Q: The target is the fibronectin type-III domain of human interleukin-12 receptor subunit beta-1.

Target sequence: GPRDLRCYRISSDRYECSWQYEGPTAGVSHFLRCCLSSGRCCYFAAGSATRLQFSDQAGVSVLYTVTLWVESWARNQTEKSPEVTLQLYNS

Starting minibinder: SPAAKIMARVEVFIDAEGRRIVRIRRSDVEASGLSEAEVELFLARLQAELAARTGKPVWDASDEHPMEVAISEEGFEEAVEEALAFVEAQ

A: All structures and binding effects here are computational predictions, not experimental measurements.

Q: The binder's loop residue H65 rests against target R40. What does H65E do?

A: The swap is predicted to be harmless, and the starting design stays the running best. Glutamate keeps the contact and adds a salt bridge to R40, perhaps gaining only enough to pay for stripping water from the two charges.

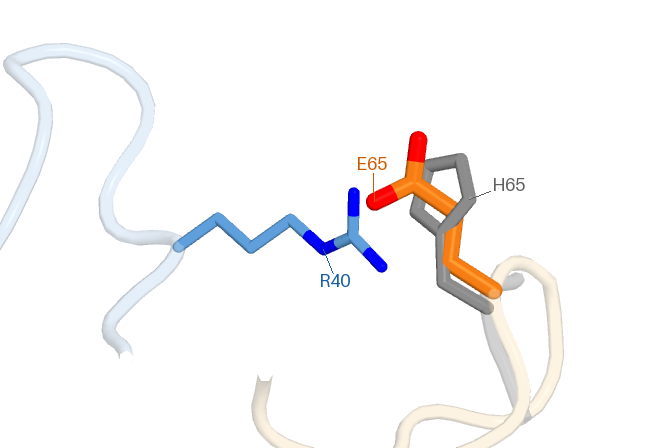
H65E is shown beside target R40, with the old side chain gray, the new one orange and the target blue. These views use one predicted model apiece and draw its polar contacts as dashes; a bond that most other predictions lack is treated as absent in the text.

Q: In the same loop, W59 lies against target L36, R40, C41 and C42. What about W59L?

A: The modelled interaction gets much weaker, so W59 stays. The variant has no reliable placement on the target. Leucine is hydrophobic too, but probably too small to replace the broad indole ring.

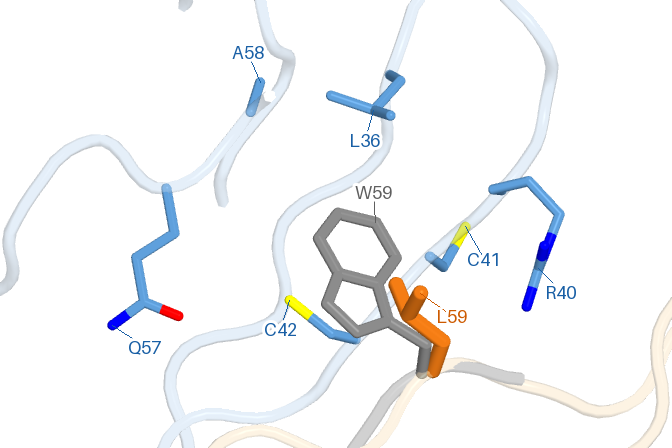
W59L is shown with target L36, R40, C41 and C42.

Q: On binder helix 3, A44 only grazes target R33 and Y43. How does A44I fare?

A: The modelled interaction gets stronger, and this variant becomes the running best. Isoleucine settles against Y43, probably filling space that alanine's methyl group leaves empty.

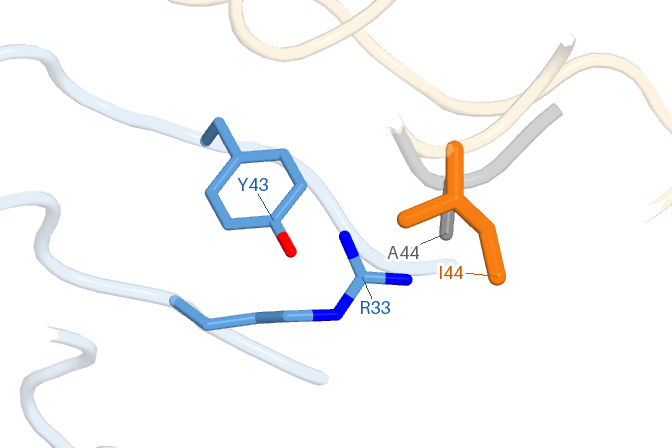
A44I appears beside target R33 and Y43.

Q: Further along that helix, A51 touches target Y43. What happens with A51E?

A: It is predicted to be very harmful and is dropped. No dependable bound structure emerges, though a plausible reason is that a longer, charged side chain cannot fit so close to the tyrosine.

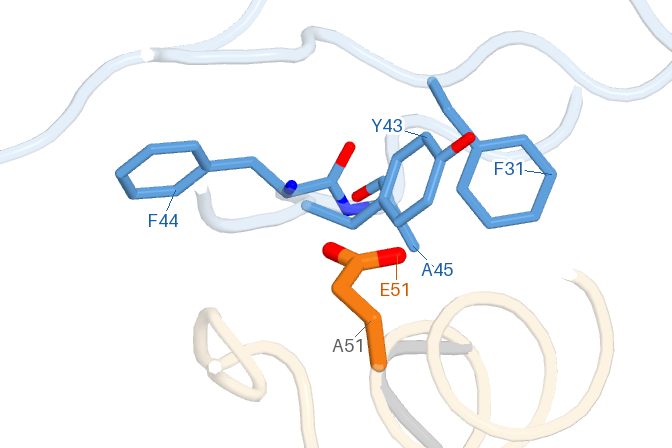
A51E is laid onto the earlier design's pose, near target F31, Y43, F44 and A45.

Q: Binder P57 contacts target F44 and Q57, while binder W59 covers the patch around target C41. What if P57D and W59V come together?

A: The pair makes the modelled interaction far weaker, and neither swap is kept. The binder cannot be placed with confidence. Both swaps remove a ring from the interface, and their effects cannot be separated here.

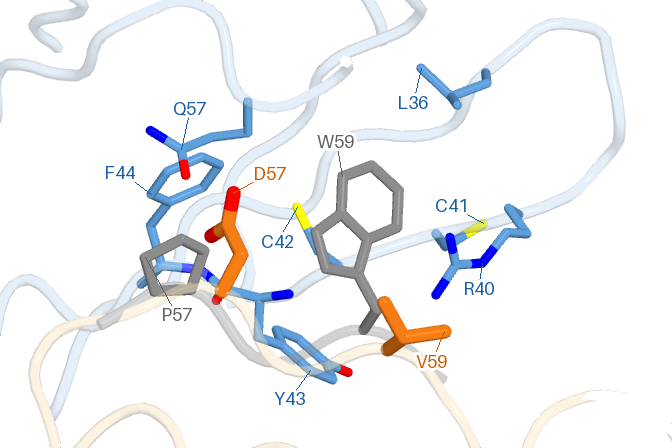
P57D and W59V are overlaid on the earlier design's pose, with target L36, C41, F44 and Q57.

Q: What about A51V, a nonpolar replacement for the alanine next to target Y43?

A: The modelled interaction gets much weaker, so alanine stays. Valine reaches target F31, F44 and A45 as well as Y43, but these added contacts may reflect crowding. Its branched side chain also suits a helix less well.

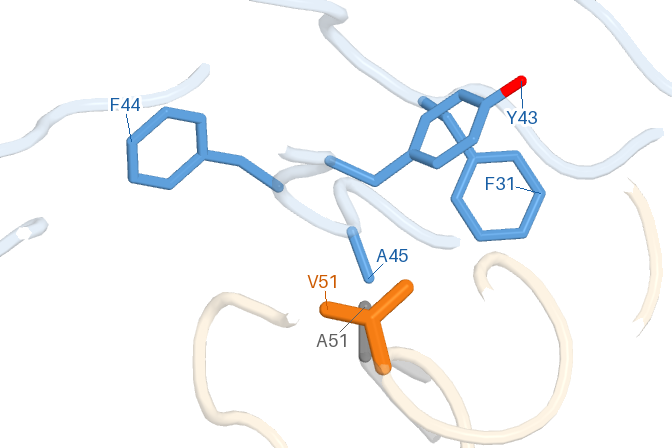
A51V is shown among target F31, Y43, F44 and A45.

Q: R45, on binder helix 3, leans on target W73. What does R45W do?

A: This swap is predicted to be harmful and is left behind. Tryptophan still touches W73 and finds no new partner, so the contacts do not explain the loss.

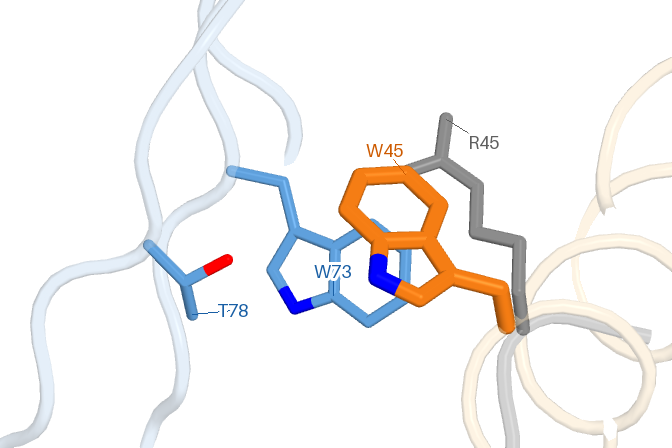
R45W appears with target W73 and T78.

Q: Binder D60 touches target C41 and hydrogen-bonds to its backbone, next to the patch under binder W59. How do W59F and D60G fare together?

A: They are predicted to be very harmful, and the running best is unchanged. Phenylalanine keeps tryptophan's partners, while glycine retains only the backbone-to-backbone bond with C41. Lost aspartate contacts, a floppier loop or the smaller ring could each contribute.

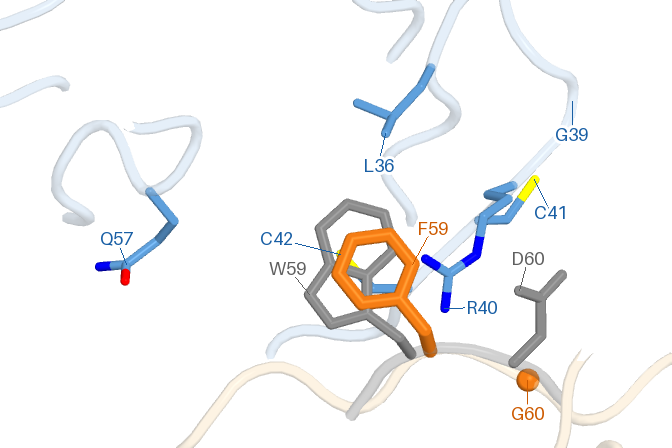
W59F and D60G are shown with target L36, R40, C41 and C42.

Q: And W59I alone, where tryptophan covers target L36, R40, C41 and C42?

A: The modelled interaction weakens sharply, and the swap is discarded. As with leucine, no convincing complex forms, which suggests that this patch needs a broad, flat side chain as well as a hydrophobic one.

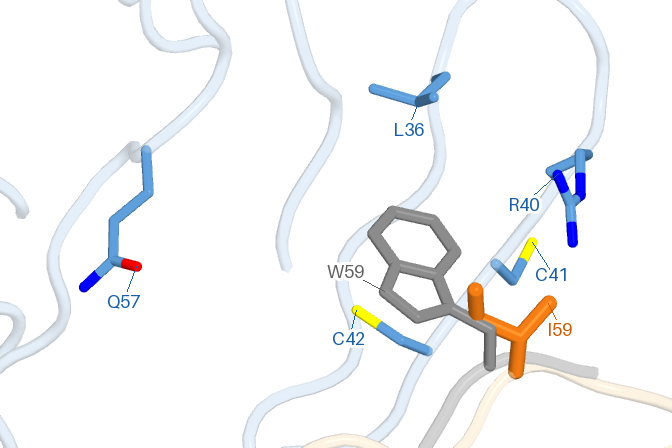
W59I is drawn against target L36, R40, C41 and C42.

Q: On binder helix 4, E74 has no consistent target contact and F86 just brushes target R75. What comes of E74D with F86W?

A: Together they are predicted to be helpful, and both join A44I in the running best. W86 lies against target W73, while D74 still has no regular partner. The larger aromatic ring is the likelier cause, though neither swap is tested alone.

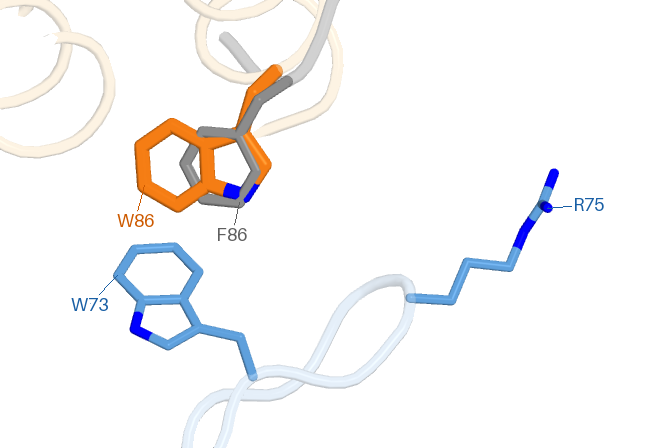
F86W is shown near target W73 and R75.

Q: Binder A48, in helix 3, touches target F31 and Y43, and the backbone of binder V58 hydrogen-bonds to that of Y43. What about A48D with V58L?

A: The modelled interaction becomes far weaker, so neither is carried forward. The variant has no trustworthy bound arrangement. Burying a charge among aromatic rings is probably costly, but the loop swap may matter too.

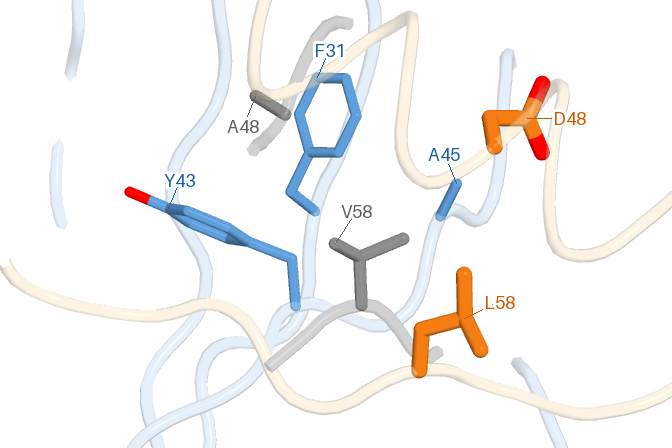
A48D and V58L appear with target F31, Y43 and A45.

Q: What does A48L do at that same contact with target F31 and Y43?

A: It strengthens the modelled interaction and enters the running best. Leucine keeps both partners and reaches target W73, apparently filling an aromatic hollow. Elsewhere, binder P57 gains contact with target C42, and binder D60 forms a salt bridge with target R33. In exchange, binder Q47 loses hydrogen bonds to R33 and the target's C41 backbone, and binder A52 no longer rests on F31.

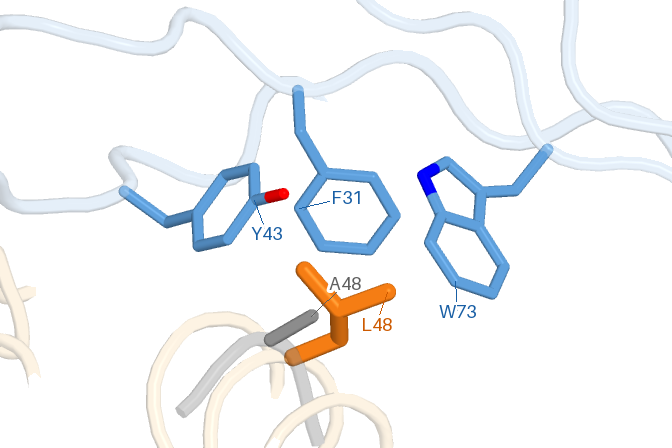
A48L is shown among target F31, Y43 and W73.

Q: With binder L48 against those rings and V58 bonded to the target's Y43 backbone, what do L48A and V58I do together?

A: The combination is predicted to be very harmful and is not kept. Position 48 loses target W73 and the surrounding contacts revert, while I58 keeps the backbone bond. Undoing the leucine probably explains part of the loss, and V58I may add to it.

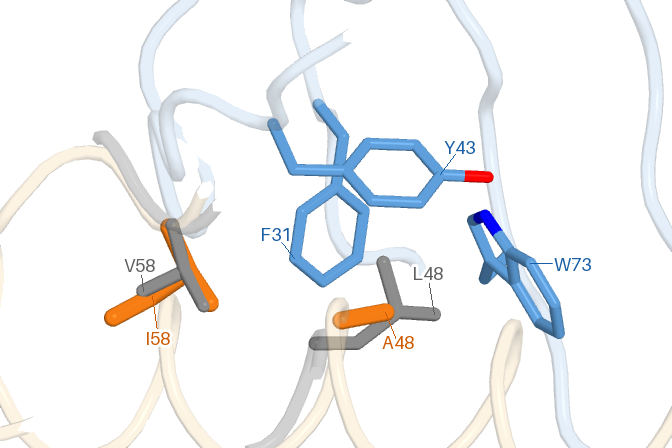
L48A and V58I are drawn with target F31, Y43 and W73.

Q: Binder D60 now pairs with target R33, besides touching target C41 and bonding to its backbone. How does D60M fare?

A: The modelled interaction gets much weaker, so aspartate stays. Methionine keeps only the backbone bond. Binder I44 also loses a contact with target W73, and binder P57 one with target C42. A short, negatively charged side chain seems to help seat the whole loop.

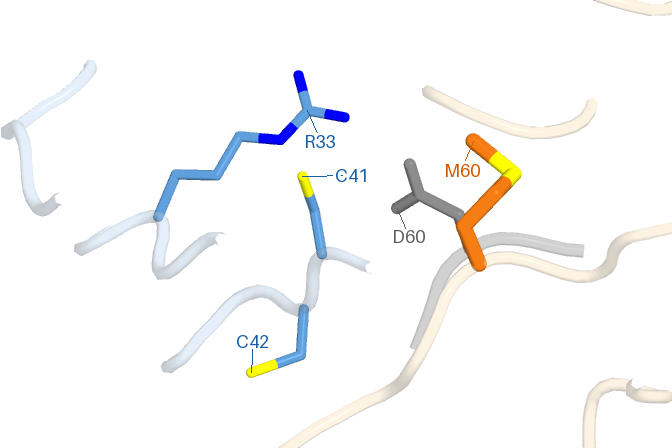
D60M appears beside target R33, C41 and C42.

Q: In the running best, binder A51 only skims target Y43 and A45. What about A51M?

A: It is predicted to be very harmful, and alanine remains. No reliable complex is found. With glutamate and valine also unfavorable here, the likeliest reading is that there is little room, however light alanine's contact looks.

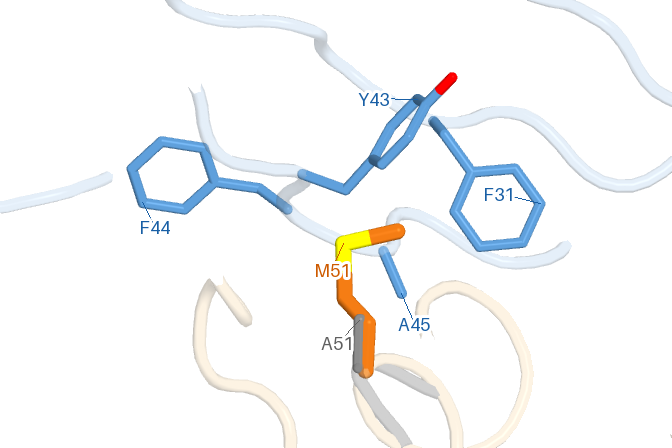
A51M is superimposed on the earlier design's pose, with target F31, Y43, F44 and A45.

Q: Binder V58 holds target Y43 through a backbone hydrogen bond. What does V58K do?

A: The modelled interaction is far weaker, and the swap is dropped. The binder's placement becomes uncertain. Lysine has the same backbone groups, so valine may matter by favoring an extended shape or by bracing the loop within the binder.

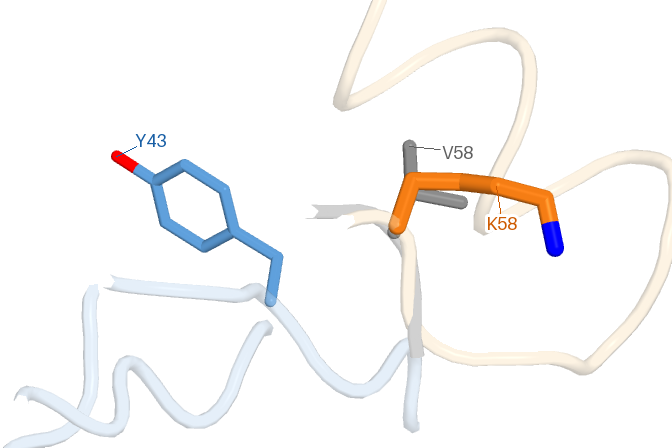
V58K is shown next to target Y43.

Q: Binder W86 sits against target W73. What happens with W86Y?

A: The modelled interaction is essentially unchanged, and the running best keeps tryptophan. Tyrosine also meets W73, suggesting that either ring can serve.

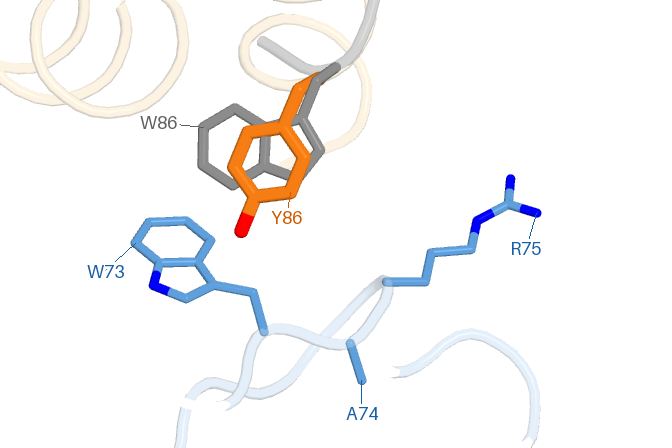
W86Y appears with target W73, A74 and R75.

Q: A52, on binder helix 3, makes only a glancing contact with target A45. And A52L?

A: That swap is predicted to be harmless, but it is not adopted. Leucine rests on target F31 and A45, so there seems to be room, though the added contacts bring no clear predicted gain.

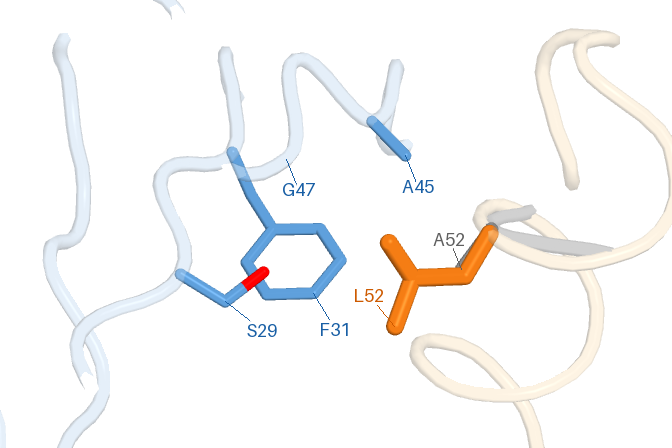
A52L is drawn with target S29, F31, A45 and G47.

Q: On the same helix, Q47 lies along target Y43. What does Q47M do?

A: The modelled interaction holds steady, and glutamine stays. Methionine keeps the Y43 contact. Glutamine's hydrogen bonds to the target are already absent after A48L, which may be why its amide is dispensable.

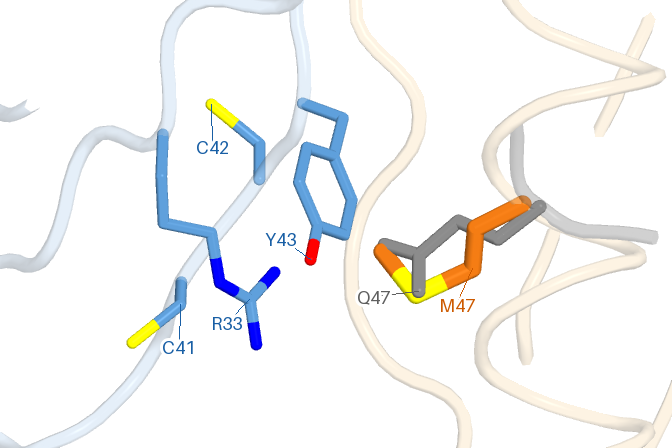
Q47M is shown with target R33, C41, C42 and Y43.

Q: Which design is best overall?

A: It is the variant carrying A44I, A48L, E74D and F86W. Its modelled interaction is much stronger than the starting design's, and its interface is predicted with confidence.

Final sequence: SPAAKIMARVEVFIDAEGRRIVRIRRSDVEASGLSEAEVELFLIRLQLELAARTGKPVWDASDEHPMEVAISEDGFEEAVEEALAWVEAQ

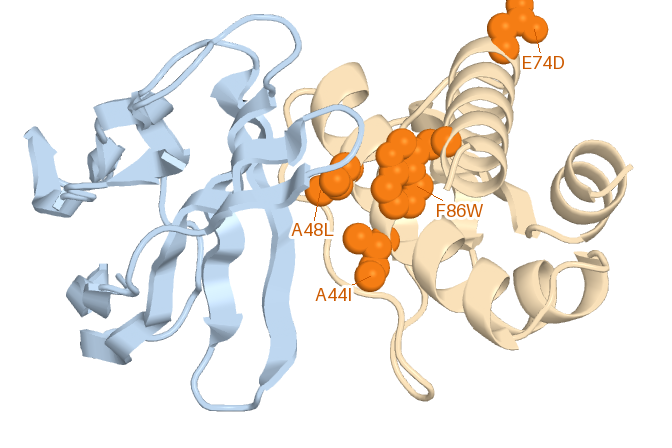
The whole final complex is shown with the target pale blue, the binder pale orange and the side chains that differ from the start as orange spheres.

Q: What does this target want from a binder?

A: The predictions favor a loop that pairs with the target's strand, with binder V58 and D60 making backbone hydrogen bonds to target Y43 and C41. In that loop they favor valine at 58, a broad tryptophan at 59 and aspartate at 60, within reach of target R33. Binder P57 adds contact with target C42 and F44, though it is never swapped alone.

They also favor hydrophobic cover for target F31, Y43 and W73: isoleucine at binder position 44, leucine at 48 and probably tryptophan or tyrosine at 86. Binder positions 47, 52 and 65 tolerate the swaps tried.

The predictions argue against enlarging binder A51, replacing W59 with an aliphatic residue, putting lysine at 58 or tryptophan at 45, and giving up the aspartate at 60. A charge at 48 is suspect too, although that evidence comes from a paired swap.